Mutating a nanobody against a fungal ArfGap domain

A lysine, the only one in the site, projects from a helix that also carries serine, valine and isoleucine side chains. This helix and the loops nearby form the surface studied here, on an ArfGap-domain-containing protein from Agaricomycetes. The binder is a 121-residue nanobody. All structures and binding outcomes below come from computational prediction, not from measurement.

Target sequence: MALNKITIERNQKILLDLVAQPGNDVCADCKVKNPRWASHSLGIFICVSCASVHRKIGTHVTKVKSLTMDSWTKEQTENMKNNGNIKSNLFYNPNETRHPPPP

Starting nanobody: QVQLVESGGGLVQAGGSLRLSCAASGRTSSILLLGWFRQAPGKEREFVAVVLRFRPLADYAHSVKGRFTISRDNAKNTVYLQMNSLKPEDTAVYYCAVTAPVGPDELKEYWGQGTQVTVSS

Computed backbone of the complex, before any changes:
Amino acid sequence: MALNKITIERNQKILLDLVAQPGNDVCADCKVKNPRWASHSLGIFICVSCASVHRKIGTHVTKVKSLTMDSWTKEQTENMKNNGNIKSNLFYNPNETRHPPPP
Amino acid sequence: QVQLVESGGGLVQAGGSLRLSCAASGRTSSILLLGWFRQAPGKEREFVAVVLRFRPLADYAHSVKGRFTISRDNAKNTVYLQMNSLKPEDTAVYYCAVTAPVGPDELKEYWGQGTQVTVSS
């Protein structure tokens, strides 16, 4: 499906709402507050520094976009809705916490 | 602000194995990416392997895929390179490198002094 302005703006609003949720509001990797990037292939929100090192590895491993400066497809946006930092970190970085914190 | 010390190099016969280690010290909490590079005499330094600090995601040069494995122990601030099925073409000085932020949108690479690997026929 070709991206158009209405779809791009809708997806951006979804992503900005998602990133404000607890867990998503800190970088999945380094925990810096207020991430503005994401890996849409991994389903995580990350800061600009972590996004830069993800880009150094390459798109065959992780695909990163800015939440505000890049256009997001429906499929990419849905992957962020279905995953997020808390879920991803339980599978890929369990040493971060021994147990998920209660709400 | 980060210091890196490589070890584990040496002389080995073709077909053999070596494990390189790189211990990081200093401001290691900010390290985001760890890797290995190598330089043979008269050649440019080339990428060997890289791994993210906080995810088990790695990449390799085509010439070493299936033979070399990068790993790290974040508790020890140490990155490893397991080198199997070594060939004379793998002879080089191996350098550890890490990437860490030093400011907004600014990353810095820190390098070790290298460890010699020599693979004889």

Residues are numbered sequentially along each chain, without an antibody scheme. At the outset, the nanobody's CDR1 rests on the helix around target V53, CDR2 reaches from there to the loop bearing target D29, and CDR3 meets target V48, S49 and K56. Every mutation is in the nanobody, and each mutant is compared with its parent, the best design up to that point.

(1) For P101Y in CDR3, the takeaway is that predicted binding deteriorates. The proline only grazes target S49, and the much larger tyrosine does no more. Nanobody R55 and T99 gain packing on target D29 and V53, so the contacts do not explain the decline. The starting design remains the parent.

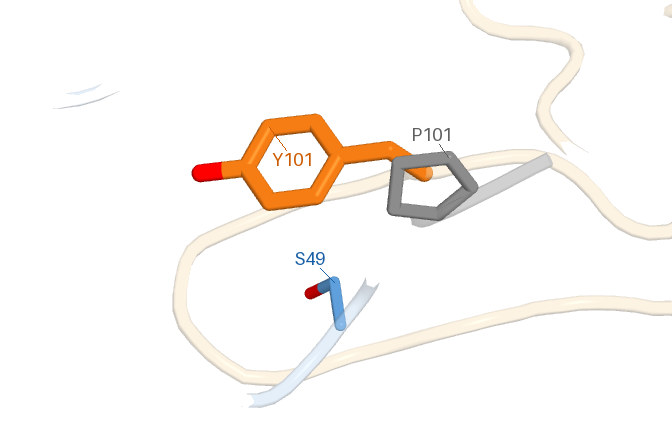
P101Y beside target S49, with the old side chain gray, the new one orange and target residues blue. These views use one predicted model apiece and draw its polar contacts as dashes; the text counts only contacts that most of the models share.

(2) For F54M with L57R, both in CDR2, the predicted outcome is a large loss of affinity. In the parent, F54 lies against target D29 and C30, and L57 against target L42 and V61. The mutant cannot be placed with confidence. A charge facing those two aliphatic residues may be costly, but its effect is not separable from replacing the ring.

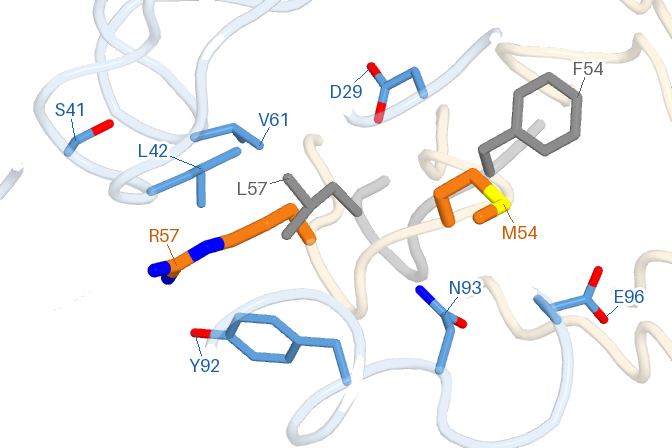
L57R and F54M with target D29, L42, V61 and Y92.

(3) The mutant combining L32W in CDR1 and F54L in CDR2 is expected to associate far less readily than the parent. L32 sits against target S49, C50 and V53, where tryptophan may be too bulky, while leucine at 54 removes the flat ring from target D29 and C30. No reliable complex emerges, and either mutation could be responsible.

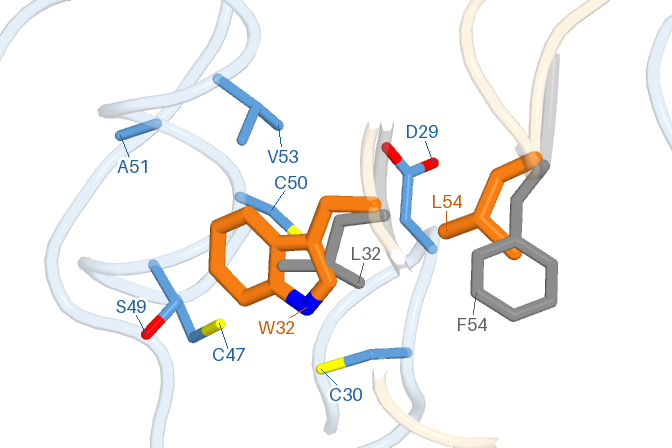
L32W and F54L laid onto the parent's pose, near target D29, C30, S49, C50 and V53.

(4) Together, D59N in CDR2 and L107I in CDR3 greatly weaken modelled binding. N59 keeps the aspartate's hydrogen bond to target H60, adds one to the backbone of target I57, and rests against target I57 and V61. Residue 107 moves from target S49 to K56. The nanobody shifts, and its L32, L33 and L52 lose packing on target S49, K56 and V53 respectively, which may outweigh the gains.

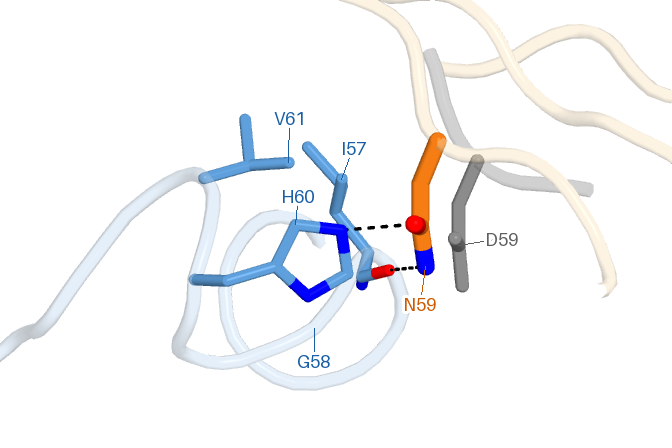
D59N with target I57, G58, H60 and V61.

(5) The CDR2 pair F54Y and R55I seems, in prediction, to hurt binding severely, leaving no dependable pose. The parent's R55 forms a salt bridge with target D29, lies against target I44 and hydrogen-bonds to target S88 and N89. An isoleucine side chain can supply none of these polar interactions, though the hydroxyl added at 54 may also contribute.

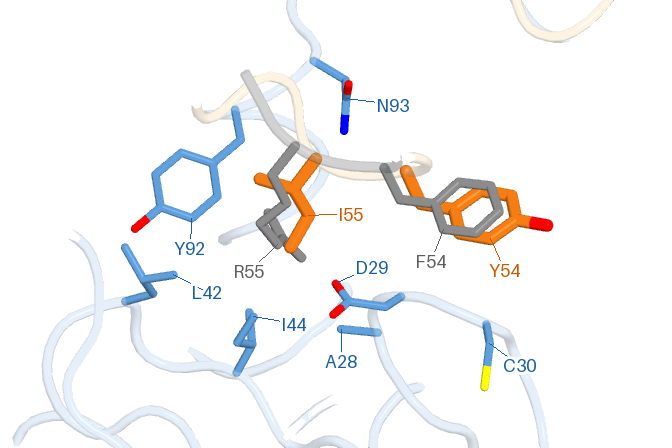
R55I and F54Y with target D29, C30, I44 and Y92.

(6) Should T99L and E109T be made in CDR3, recognition of the target is predicted to deteriorate. T99 only brushes target V53 and K56, whereas leucine settles against that lysine. Meanwhile, threonine at 109 gives up the glutamate's salt bridge to target K56 and makes no lasting contact. Nonpolar packing may be a poor substitute for a charge partner here.

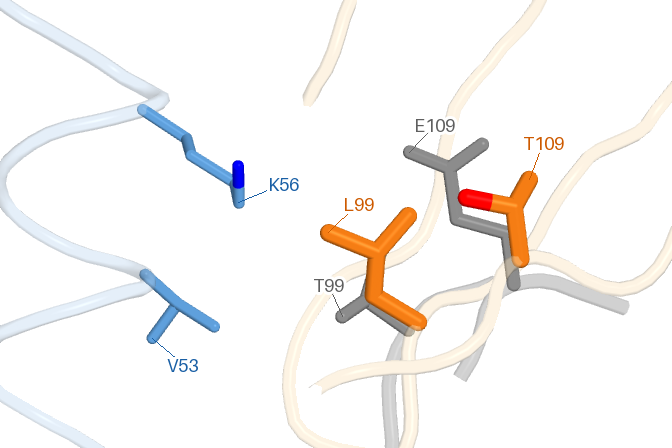
T99L and E109T with target V53 and K56.

(7) With F54Y and R55K in CDR2, predicted binding falls sharply, and again no convincing complex forms. Lysine retains the positive charge but lacks the guanidinium group with which arginine can bridge target D29 and N89. Because F54Y accompanies both this mutation and R55I, the tyrosine could equally explain both results.

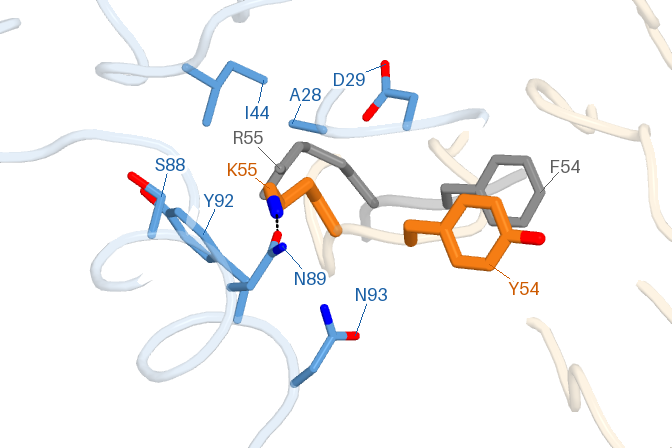
R55K and F54Y with target D29, I44, S88 and N89.

(8) For D59V in CDR2 with T99D in CDR3, the prediction is a gain of affinity. Valine trades the aspartate's contacts with target H60 for packing on target V61, and D99 turns a glancing contact into a salt bridge with target K56. Nanobody L57 and L107 gain contact with target I57 and V53, while L33 leaves target K56. Both new side chains suit their neighbours chemically, so neither can claim the credit alone. This mutant becomes the parent.

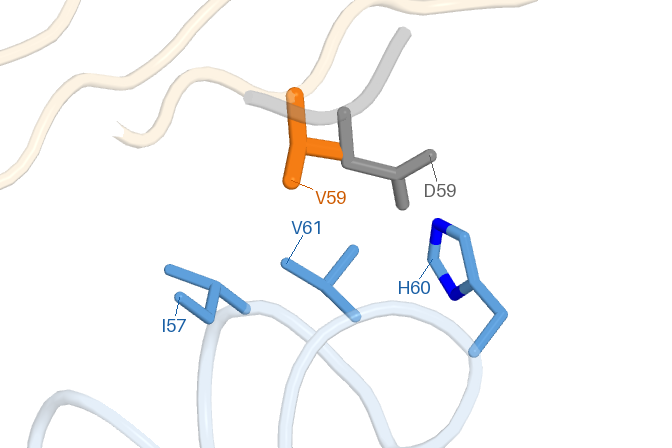
D59V with target I57, H60 and V61.

(9) A nanobody carrying L52Y and R55N in CDR2 is computed to associate much less readily than the parent, with no trustworthy pose. L52 nestles against target V53, H54 and I57, where tyrosine may not fit. Asparagine is shorter than R55 and neutral, so it cannot preserve the salt bridge to target D29. Either could account for the loss.

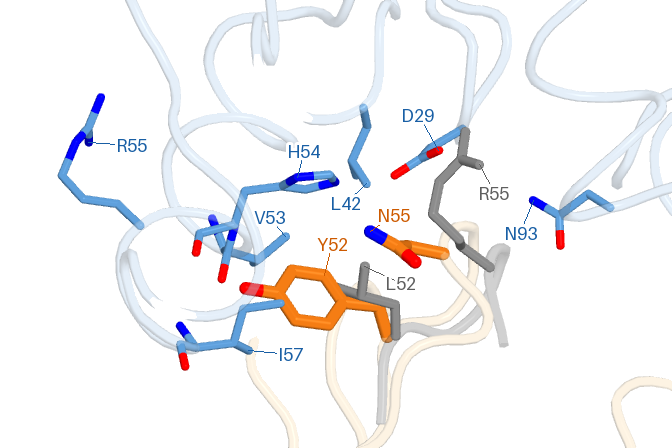
L52Y and R55N laid onto the parent's pose, near target D29, V53, H54 and I57.

(10) Introducing F54R in CDR2 and P104S in CDR3 markedly weakens predicted binding. In this parent, F54 rests on target D29, C30 and P101, and its backbone hydrogen-bonds to target N93; P104 merely skims target V48 and S49. Although arginine might seem a natural partner for the nearby aspartate, the mutant finds no clear placement. Losing the proline may also loosen CDR3.

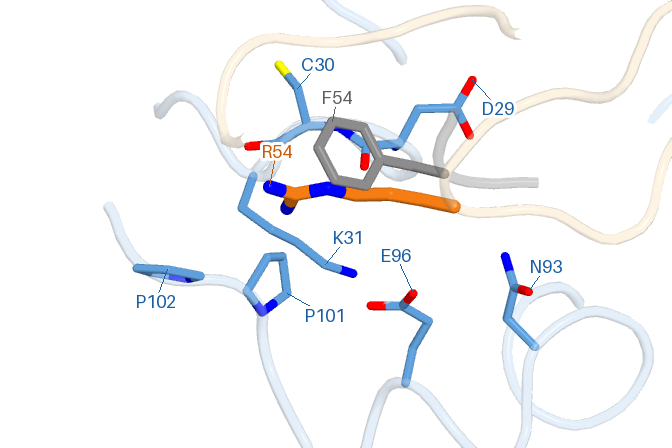
F54R with target D29, C30, N93 and P101.

(11) P56L, alone in CDR2, appears very damaging to modelled binding. The proline makes only faint contact with target Y92 and N93, yet with leucine the complex is no longer confidently predicted. Its role is probably structural, since proline restricts the backbone immediately after nanobody F54 and R55.

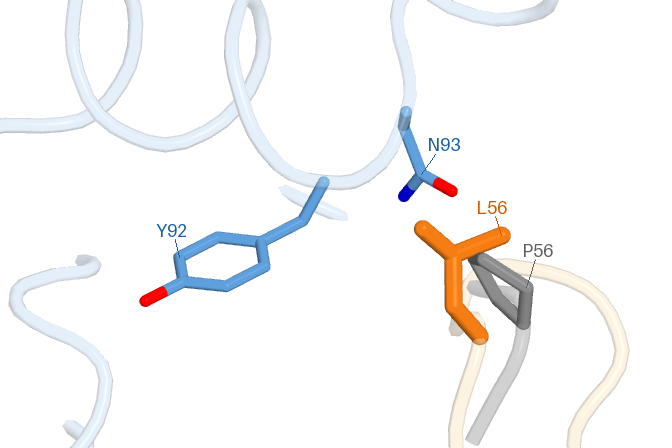
P56L laid onto the parent's pose, beside target Y92 and N93.

(12) If R53K is made in CDR2 and G103D in CDR3, recognition is expected to continue about unaltered. Residue 53 loses a marginal contact with target P102, and residue 103 grazes target S49 both before and after. Nanobody P104 gains a backbone hydrogen bond to target S49, without evident benefit. Both mutated positions seem peripheral, and the parent is retained.

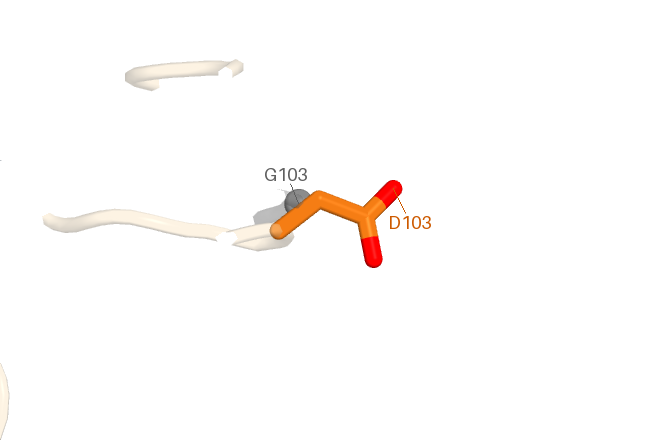
G103D, with no target residue close enough to be drawn.

(13) The upshot of P56G in CDR2 with E106Q in CDR3 is that predicted binding deteriorates badly, with no well-defined pose. E106 has no persistent contact to lose, although its mutation is not tested separately. Glycine removes bulk near target Y92 and N93 where leucine added it, so the two results are consistent with a need for proline's backbone constraint.

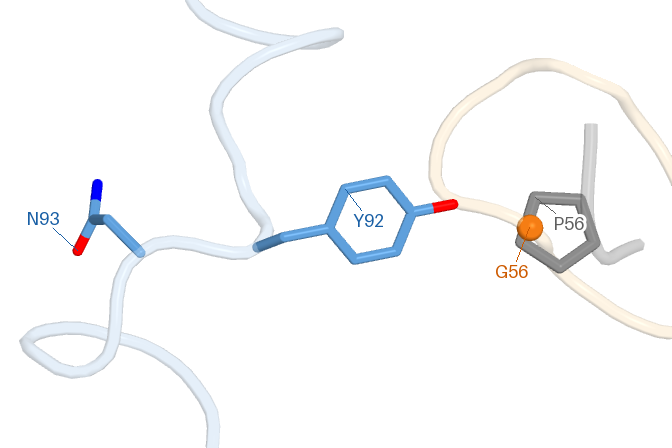
P56G with target Y92 and N93.

(14) For F54M by itself, the computed outcome is a large loss of affinity. This isolates one of the CDR2 mutations in mutant 2, though in a different parent. Methionine is hydrophobic but flexible, and no credible complex forms once it replaces the ring lying on target D29, C30 and P101. Hydrophobicity alone therefore seems insufficient at 54.

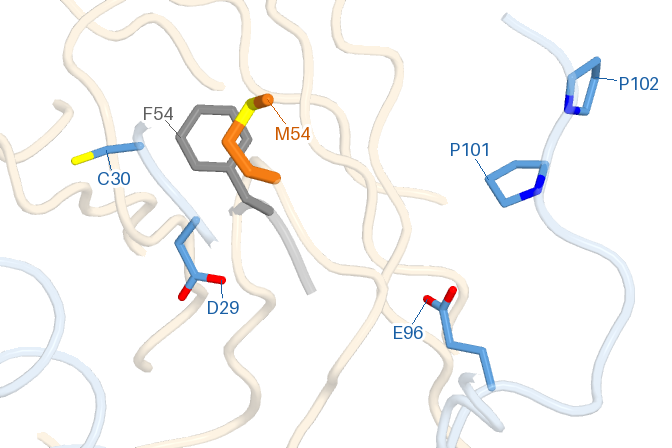
F54M with target D29, C30, E96 and P101.

(15) The V59R mutant, changed in CDR2, is predicted to associate more readily than the parent. Valine packs on target V61, whereas arginine lies along target I57 and H60 and hydrogen-bonds to the backbone of target K56 and I57. The pose shifts: nanobody L33 regains target K56, while L57 and L107 lose contacts with the helix. Asparagine also reached the backbone in mutant 4, so the benefit may depend on arginine's length and charge, which suit carbonyls at a helix end. R59 is carried forward.

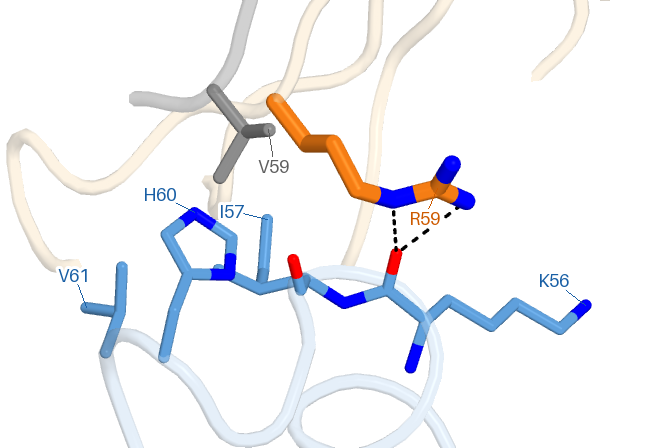
V59R with target K56, I57, H60 and V61.

(16) P101R and D105S, both in CDR3, strengthen modelled binding. R101 hydrogen-bonds to target S49, which proline and tyrosine only grazed. S105, like the aspartate before it, stays at the margin near target V48. The gain comes even though nanobody E109 loses its salt bridge to target K56 and R59 leaves target H60. The new hydrogen bond is a plausible cause, but removing the acid at 105 may matter too. Both mutations enter the parent.

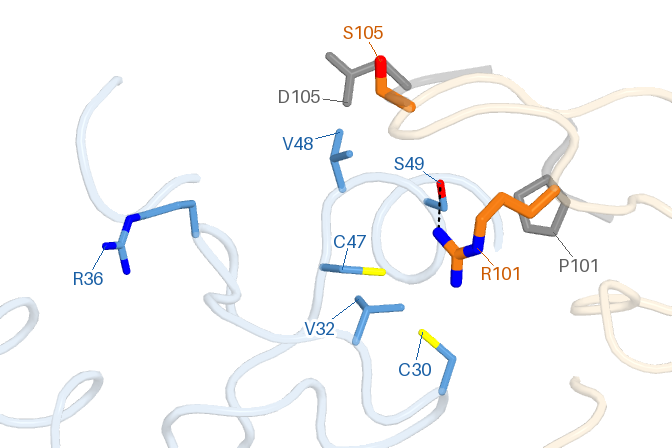
P101R and D105S with target C47, V48 and S49.

(17) F54T with R59Q, both in CDR2, seems to hurt predicted binding. Threonine still touches target D29 but no longer C30. Glutamine keeps the packing on target I57 but lacks arginine's hydrogen bond to the backbone of target K56. Either loss could matter. A pose survives, however, so phenylalanine at 54 is not indispensable for docking in this parent.

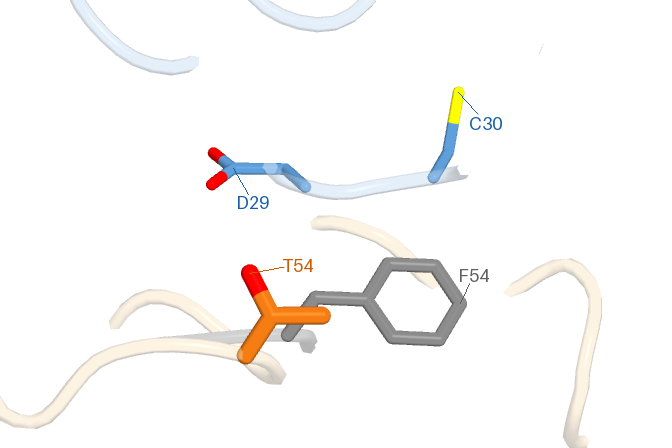
F54T with target D29 and C30.

(18) Should A58T in CDR2 and K108E in CDR3 be made, recognition is predicted to stay much the same. Threonine brushes target I57, as alanine does, and also target H60. Residue 108 makes no sustained contact with either charge, which may explain why reversal is tolerated. Neither mutation is kept.

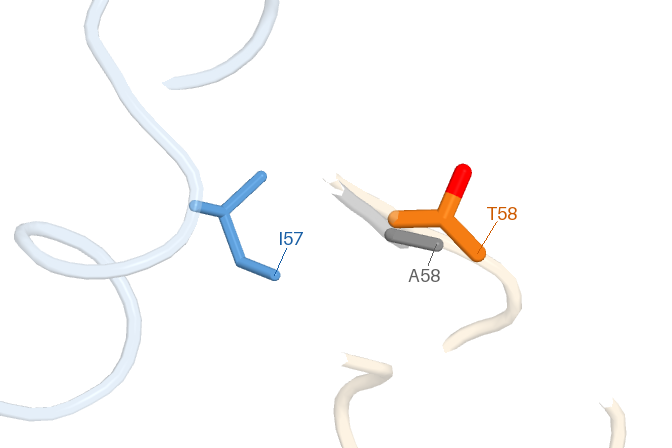
A58T beside target I57.

(19) With D99N and L107H in CDR3, computed binding declines. Asparagine is close to aspartate in shape but uncharged, and the salt bridge to target K56 dwindles to a light touch. Histidine packs on target S49, which leucine only skimmed, while nanobody L32 loses target C50. The missing charge pair is a likely cause, though the histidine may share responsibility.

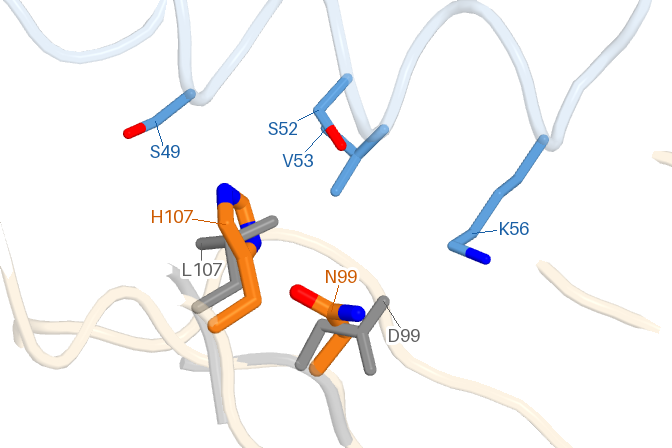
L107H and D99N with target S49, S52, V53 and K56.

The best design overall is mutant 16, which differs from the start by D59R, T99D, P101R and D105S. It is predicted to bind far better than the starting nanobody, and its interface is modelled with confidence.

Final nanobody: QVQLVESGGGLVQAGGSLRLSCAASGRTSSILLLGWFRQAPGKEREFVAVVLRFRPLARYAHSVKGRFTISRDNAKNTVYLQMNSLKPEDTAVYYCAVDARVGPSELKEYWGQGTQVTVSS

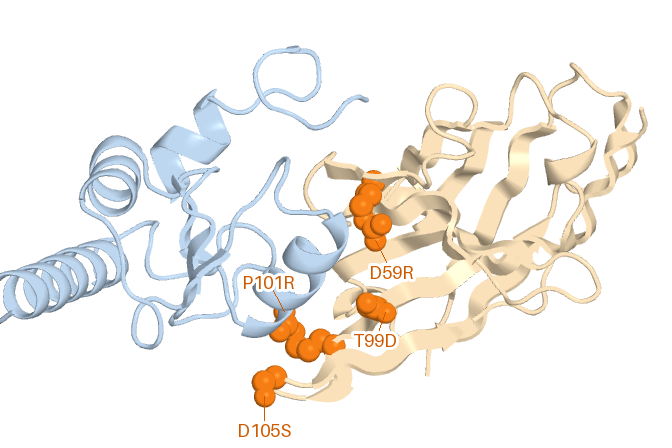
The whole final complex, with the target pale blue, the nanobody pale orange and the side chains that differ from the start as orange spheres.

Against this target, the predictions favor a nonpolar core with polar anchors around it. Nanobody leucines 32, 33 and 52 cover the helix around target V53, and L57 meets target V61. In CDR2, the preferred arrangement is phenylalanine at 54 against target D29 and C30, arginine at 55 engaging target D29 and N89, and proline at 56, probably to shape the loop. Along the helix, the predictions favor arginine at 59 for the backbone of target K56, aspartate at 99 for that lysine's charge, and arginine at 101 for target S49, accompanied by serine at 105. Of these three anchors, only the first is supported by a single mutation.

The predictions argue against replacing nanobody residues 54 to 56 and against tyrosine at 101. More tentatively, since the evidence comes from paired mutations, they disfavor large aromatics at 32 or 52, arginine at 57, and leaving target K56 without an acidic partner. Nanobody positions 53, 58, 103 and 108 tolerate the mutations tried, but offer no predicted gain.